# Mutating a nanobody against a ribonuclease 3 domain

Target, the DRBM domain of ribonuclease 3 from Nitratiruptor sp.: DFKTALQEFTQAHYGITPTYKLLGSSGPDHKKEFEVAVLLHEETISTAKGRSKKAAQQEAAKEALKILKA

Starting binder, a 114-residue nanobody: QVQLVETGGGLVQPGGSLRLSCTASGFSVSKHAMTWYRQAPGKQRELVAVIISIINKTNYTDSVRGRFTISRDNTKNMVYLQMNSLKPEDTAVYYCNVGGSDSWGQGTQVTVSS

Here is the predicted structure of the unmutated complex.
């Protein structure tokens, strides 16, 4: 689970708990797409899209881990 | 609207240096993780360098570590990639990116050839 992995990583390395913000949604109701940002304090680390808010959060966490571990 | 414009690419001999610039508009580079990616012909885009303010972190993929330096100028809203000791393997189109978004500029071509 990428959200759990991200939280464990950022807490262990930086003492920061990541937060998630819904940036918006688009598309027809039956094909709605959500966009979410992952932040450390006030800095946006990554954004991602998904078919649900939860899916978008998981994708954003995955991308954030790639950026943080680079 | 978010825009990223990469400049500074060119043709250089092996061992040479180039400095790439990324001009950002529509957001502040000081509030977002900023990255450089590159894409060689026939390959997928790969992450090259990252700069993150809140944790004072710069980091690099192994193949460029020690040769490339990412930096930024918050006043000019710009991000840089200083590339030293260039190798033919560094030949690619280079892109800057904000937070792993799907918003890409045109990129700037770097060609390292004797």
């Amino acid at each position: 689970d990428f959200k759990t992995a991200l939280q464990e990583f950022t807490q262990a390395h930086y003492g920061i708990t990541p937060t998630y913000k819904l940036l918006g949604s688009s598309g027809p109701d039956h094909k709605k797409e959500f966009e979410v940002a992952v932040l450390l304090h006030e800095e946006t680390i990554s954004t991602a899209k998904g078919r649900s808010k939860k899916a978008a959060q998981q994708e954003a966490a995955k991308e954030a881990l790639k950026i943080l571990k680079a | 609207q978010v825009q990223l414009v990469e400049t500074g690419g060119g043709l250089v001999q092996p061992g040479g240096s180039l400095r790439l610039s990324c001009t950002a508009s529509g957001f502040s580079v000081s509030k977002h993780a900023m990255t450089w990616y590159r894409q060689a012909p026939g390959k997928q885009r790969e992450l090259v360098a990252v700069i993150i303010s809140i944790i004072n972190k710069t980091n690099y993929t192994d193949s460029v570590r020690g040769r490339f330096t990412i930096s930024r100028d918050n006043t000019k809203n710009m991000v840089y990639l200083q590339m030293n000791s260039l190798k033919p393997e560094d030949t690619a189109v280079y892109y800057c990116n904000v937070g792993g978004s799907d918003s890409w500029g045109q990129g700037t071509q770097v060609t390292v050839s004797s």

The site spans target strand residues Leu40 and Glu43 to Thr47, nearby loops, and helical residues including Tyr14, Ile67 and Leu68. Every structure and binding outcome here is computed, not measured.

Each round mutates the template, the best binder so far. Numbering is sequential along each chain, not by an antibody scheme, and residues are the binder's unless assigned to the target.

## Round 1

Does Ile54 to Pro disrupt association with the target?

Prediction: Yes, severely. In CDR2, Ile54 rests against target Leu40, His41 and Glu43, and its backbone hydrogen-bonds to Glu43. The variant has no reliable binding pose, perhaps because proline lacks an amide hydrogen and constrains the loop.

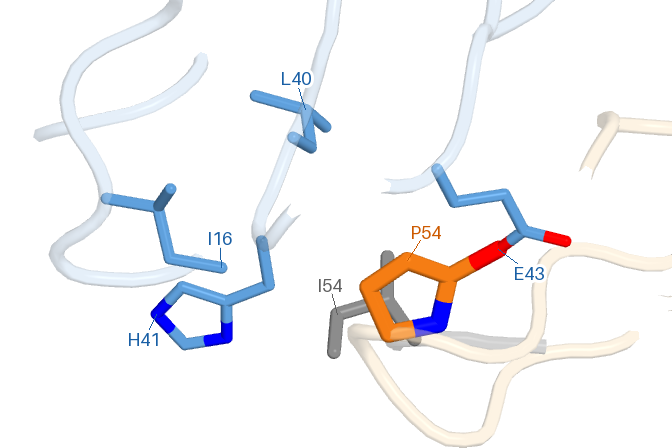
Ile54 to Pro (old side chain gray, new orange) beside target Ile16, Leu40, His41 and Glu43 (blue). Each close-up shows one of several predicted models, with close polar atoms joined by dashes; some don't hold up in repeat predictions, and the text doesn't count them.

## Round 2

If His32 to Ser and Ser101 to Tyr were the only changes, would binding stay the same?

Prediction: Yes, roughly. In CDR1, Ser32 gives up histidine's packing against target Thr44. In CDR3, Tyr101 turns a glancing contact with target Thr47 into packing and a backbone hydrogen bond, and reaches target Glu35. Loss and gain may cancel. Neither mutation is kept.

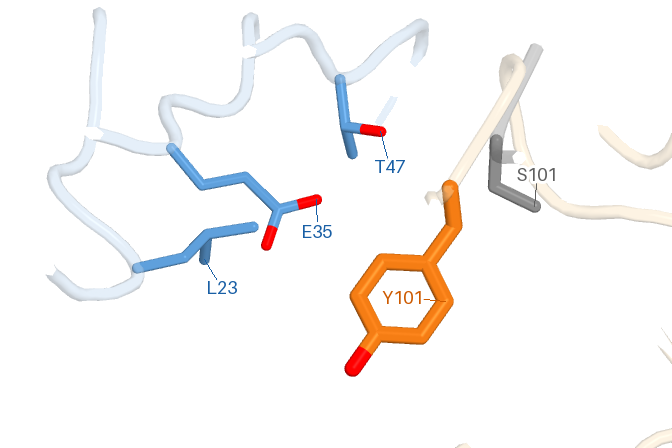
Ser101 to Tyr, with target Leu23, Glu35 and Thr47.

## Round 3

Claim: the Asn59 to Glu variant and the template bind about equally. True or false?

Prediction: False; the variant binds worse. CDR2 residue 59 still touches target Ala70 but loses its hydrogen bond to that backbone, plausibly because glutamate cannot donate one.

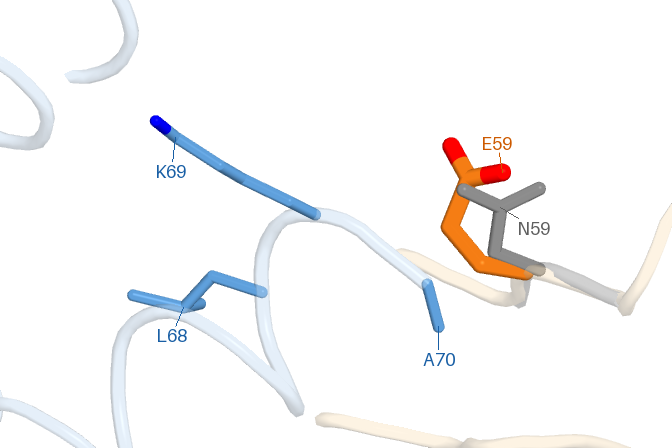
Asn59 to Glu, with target Leu68, Lys69 and Ala70.

## Round 4

Does Ser53 to Gly disrupt association?

Prediction: No, association is essentially unaffected. This CDR2 residue bonds to target Glu43 through its backbone, which glycine does too. The template stays.

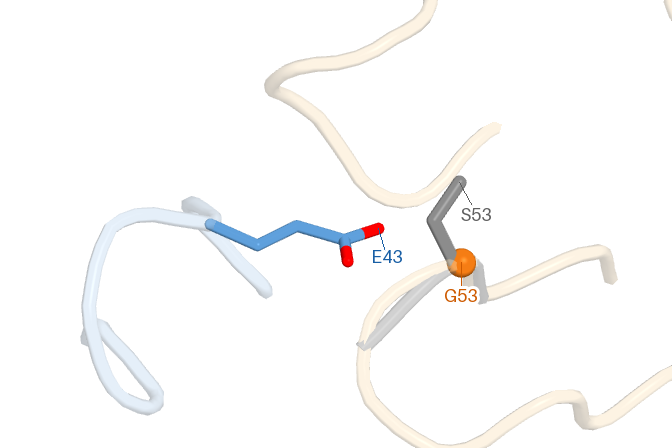
Ser53 to Gly, with target Glu43.

## Round 5

If Lys57 to Leu were the only difference, would binding remain the same?

Prediction: No, it would increase. CDR2 trades lysine's hydrogen bonds to target Tyr14 and the Leu68 backbone for packing against Leu68, while binder Ile52 gains contact with target Ile45. Nonpolar contact seems worth more here than those bonds. Leu57 joins the template.

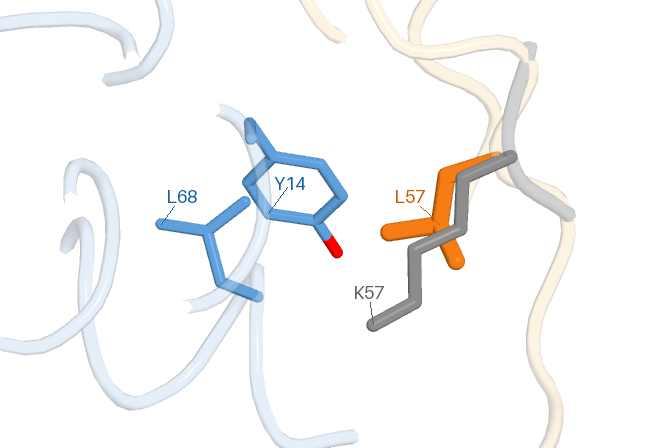
Lys57 to Leu, with target Tyr14 and Leu68.

## Round 6

Claim: the Leu57 to Tyr variant binds about as well as the template. True or false?

Prediction: False; it binds far worse. Tyrosine keeps the packing against target Leu68 and adds a hydrogen bond to its backbone, so the contacts do not explain the drop.

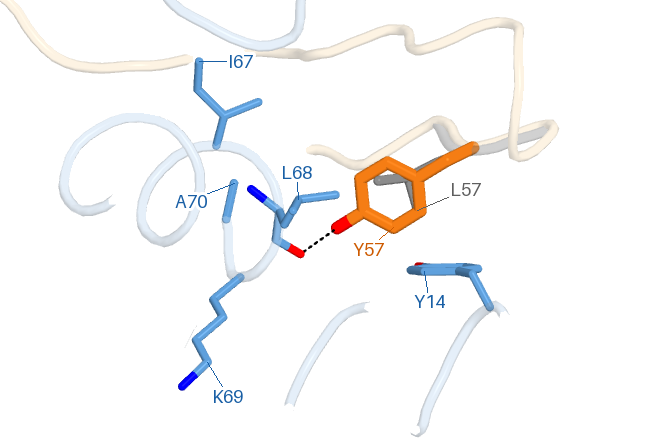
Leu57 to Tyr, with target Tyr14 and Ile67 through Ala70.

## Round 7

Does Ile54 to Gln disrupt association?

Prediction: Yes, it weakens. Glutamine retains the contacts with target Glu43 and bonds to the backbone of target Glu42, but no longer lies against target His41. A polar group apparently substitutes poorly for that packing.

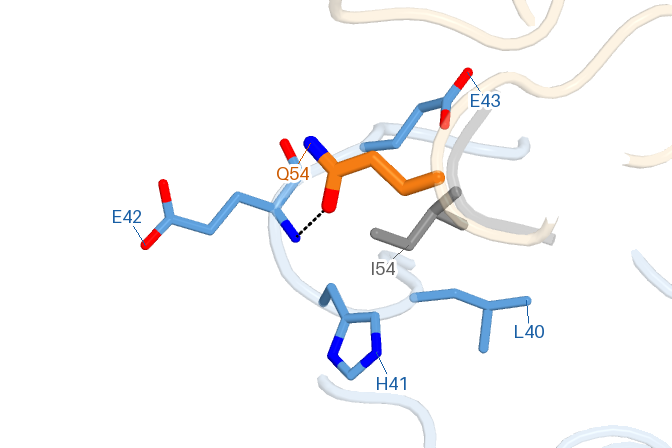
Ile54 to Gln, with target Leu40 through Glu43.

## Round 8

With Ile54 to Asp and Ser101 to Asp together, would binding remain the same?

Prediction: No, it would decrease. Asp54 gains a hydrogen bond to the backbone of target Glu43, but brings a like charge near that residue and leaves target His41. Asp101 loses serine's faint contact with target Thr47. Repulsion may contribute, though neither mutation is tested alone.

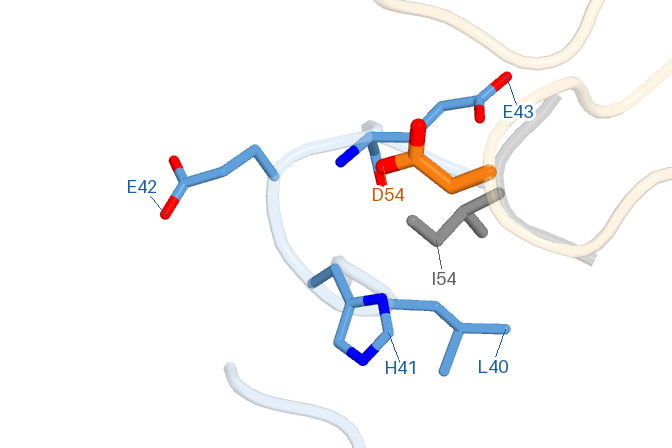
Ile54 to Asp, with target Leu40 through Glu43.

## Round 9

Claim: a variant with Ser30 to His and Ile52 to Gln matches the template's binding. True or false?

Prediction: False; it binds far worse, with no dependable pose. In the template, CDR1's Ser30 only grazes target Glu43, while CDR2's Ile52 sits against target Ile45. Losing that hydrophobic contact is the likelier cause, but the pair cannot be separated.

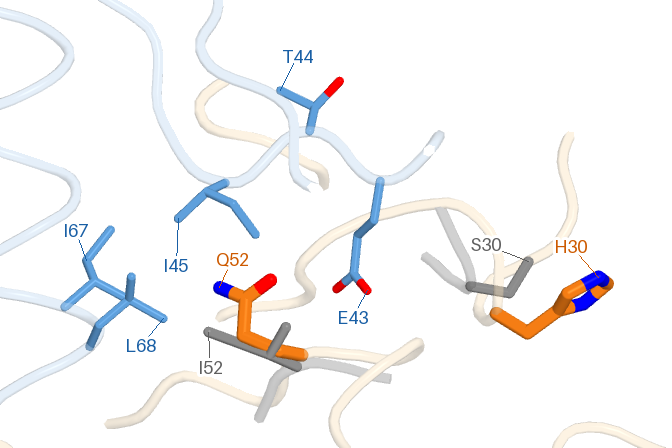
Ser30 to His and Ile52 to Gln, with target Glu43, Thr44, Ile45, Ile67 and Leu68.

## Round 10

Does His32 to Pro disrupt association?

Prediction: Yes, greatly. Packing against target Thr44 fades, as with serine, but Lys31 also loses its backbone hydrogen bond to Thr44, suggesting that proline distorts CDR1. Elsewhere, Gly99 gains a backbone bond to target Ser46, and Asp102 nears the like charge of target Glu35.

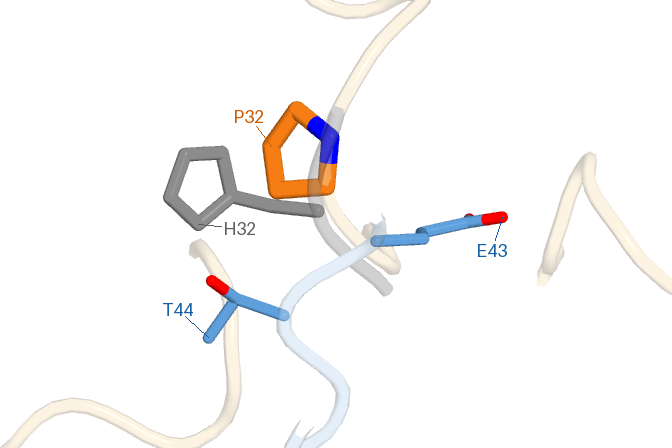
His32 to Pro, with target Glu43 and Thr44.

## Round 11

If Gly99 to Asp were the only difference, would binding remain the same?

Prediction: No, it would increase. This CDR3 residue keeps its backbone bond to target Thr47 and now nestles against target Thr44, Ser46 and Thr47. Covering these small polar residues seems to outweigh framework Leu47's lost contact with target Ala70. Asp99 is carried forward.

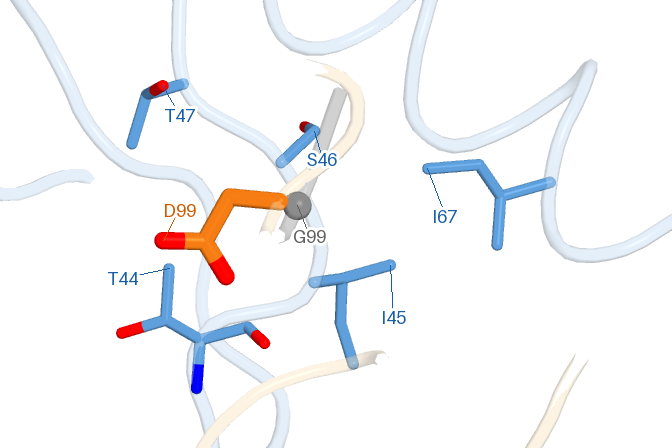
Gly99 to Asp, with target Thr44 through Thr47 and Ile67.

## Round 12

Claim: the Ala33 to Ile variant and the template bind about equally. True or false?

Prediction: False; the variant binds far worse and finds no convincing pose. In CDR1, Ala33 pairs backbones with target Thr44 and touches target Ile45. Such a close approach probably leaves no room for a branched side chain.

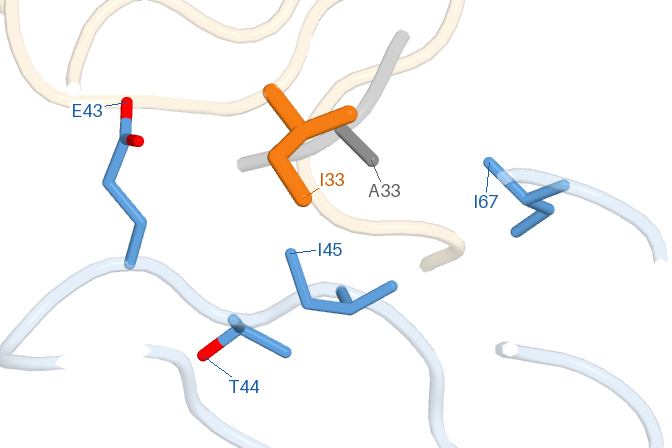
Ala33 to Ile, with target Glu43, Thr44, Ile45 and Ile67.

## Round 13

Do Leu57 to Lys and Asp99 to Pro together disrupt association?

Prediction: Yes, sharply. Lys57 merely brushes target Tyr14 and Leu68, and Ile52 leaves target Ile45. Pro99 contacts target Ile45 and Ser46 but loses the backbone bond to target Thr47. Both mutations remove a residue that helped earlier, so both may contribute.

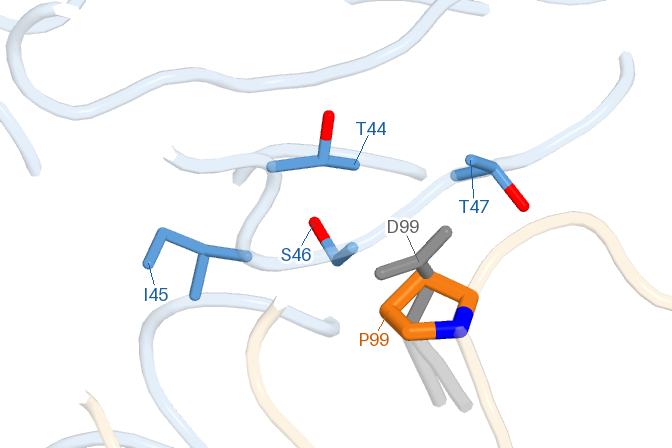
Asp99 to Pro, with target Thr44 through Thr47.

## Round 14

If Gly100 to Leu were the only difference, would binding remain the same?

Prediction: No, it would fall steeply. In CDR3, Gly100 lightly touches target Ile45, Thr47, Glu63 and Ile67. Leucine instead meets target Thr44 and Ser46, the binder shifts, and Lys31 and Ala33 lose their backbone bonds to Thr44. Leucine appears too large for the space.

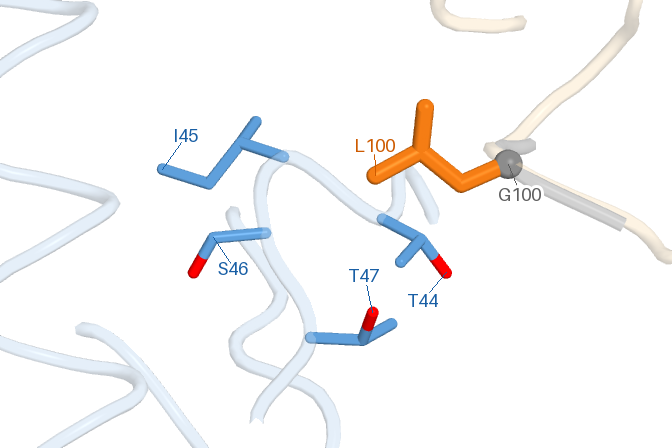
Gly100 to Leu, with target Thr44 through Thr47 and the old binder overlaid on the new pose.

## Round 15

Claim: the Ser30 to Gly variant binds about as well as the template. True or false?

Prediction: True. Either residue only skims target Glu43, so the side chain seems dispensable. Leu47 regains target Ala70, but the template is unchanged.

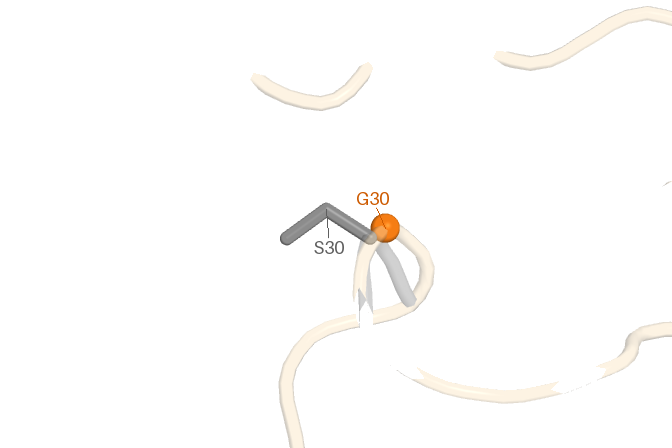
Ser30 to Gly, with no target residue near enough to draw.

## Round 16

Do Ser53 to Lys and Gly100 to Ala together disrupt association?

Prediction: No, they promote it. Lys53 keeps the backbone bond to target Glu43, Ala100 fits against target Ser46 and Ile67, and Leu47 returns to target Ala70. The methyl group may fill a small gap, and lysine may suit the acidic surroundings, but neither is tested alone. Both enter the template.

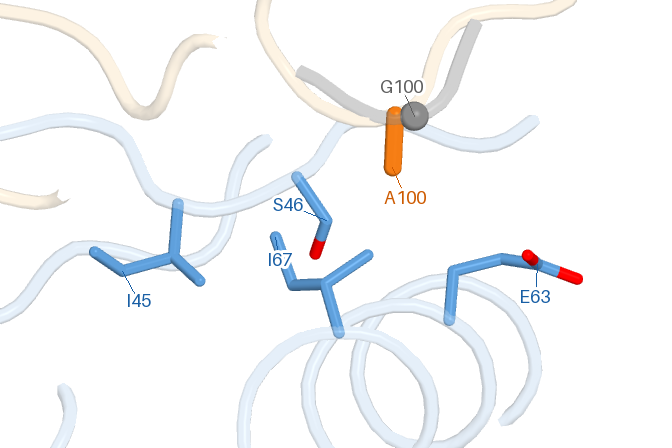
Gly100 to Ala, with target Ile45, Ser46, Glu63 and Ile67.

## Round 17

With Ala33 to Phe and Leu57 to Gly together, would binding remain the same?

Prediction: No, it would drop drastically, leaving no trustworthy pose. Phenylalanine probably crowds the spot where Ala33 meets target Thr44 and Ile45, while glycine removes the side chain that covered target Leu68. Either could be responsible.

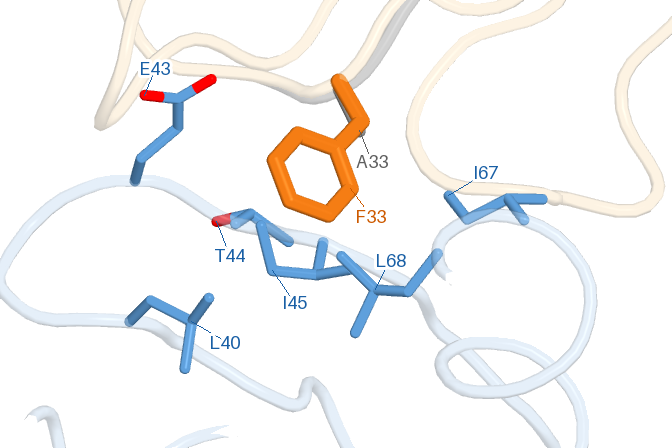
Ala33 to Phe, with the variant overlaid on the template's pose near target Glu43, Thr44, Ile45 and Ile67.

## What does this target want from a binder?

The best design comes from round 16 and carries Ser53 to Lys, Lys57 to Leu, Gly99 to Asp and Gly100 to Ala. It is predicted to bind far better than the starting nanobody, with a confidently modelled interface.

Final sequence: QVQLVETGGGLVQPGGSLRLSCTASGFSVSKHAMTWYRQAPGKQRELVAVIIKIINLTNYTDSVRGRFTISRDNTKNMVYLQMNSLKPEDTAVYYCNVDASDSWGQGTQVTVSS

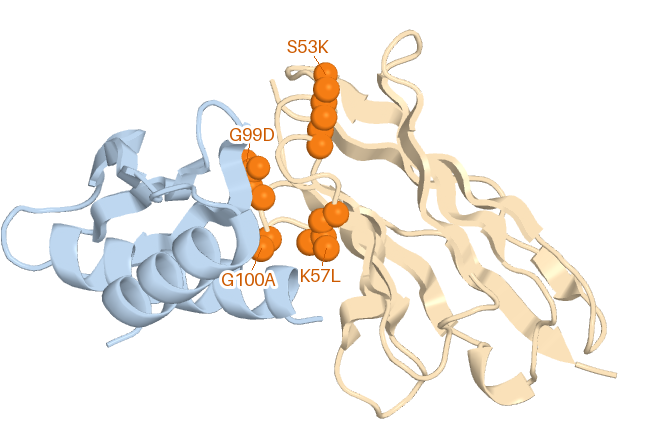
The final complex, with the target pale blue, the binder pale orange and the mutated side chains as orange spheres.

The predictions favor backbone pairing along the target strand: Lys31 and Ala33 with target Thr44, and Asp99 with target Thr47. They favor alanine at 33 and, more tentatively, at 100, with aspartate at 99 lying against the strand.

In CDR2, they favor aliphatic side chains: Ile54 against target His41, Leu57 against target Leu68 and probably Ile52 against target Ile45. Asparagine is preferred to glutamate at 59, while positions 30 and 53 tolerate glycine.

They disfavor bulk at 33 and 100, tyrosine at 57, polar replacements at 54, and proline at 32, 54 and probably 99. An extra hydrogen bond is no guarantee of better predicted binding; snug packing that preserves the backbone pairing fares best.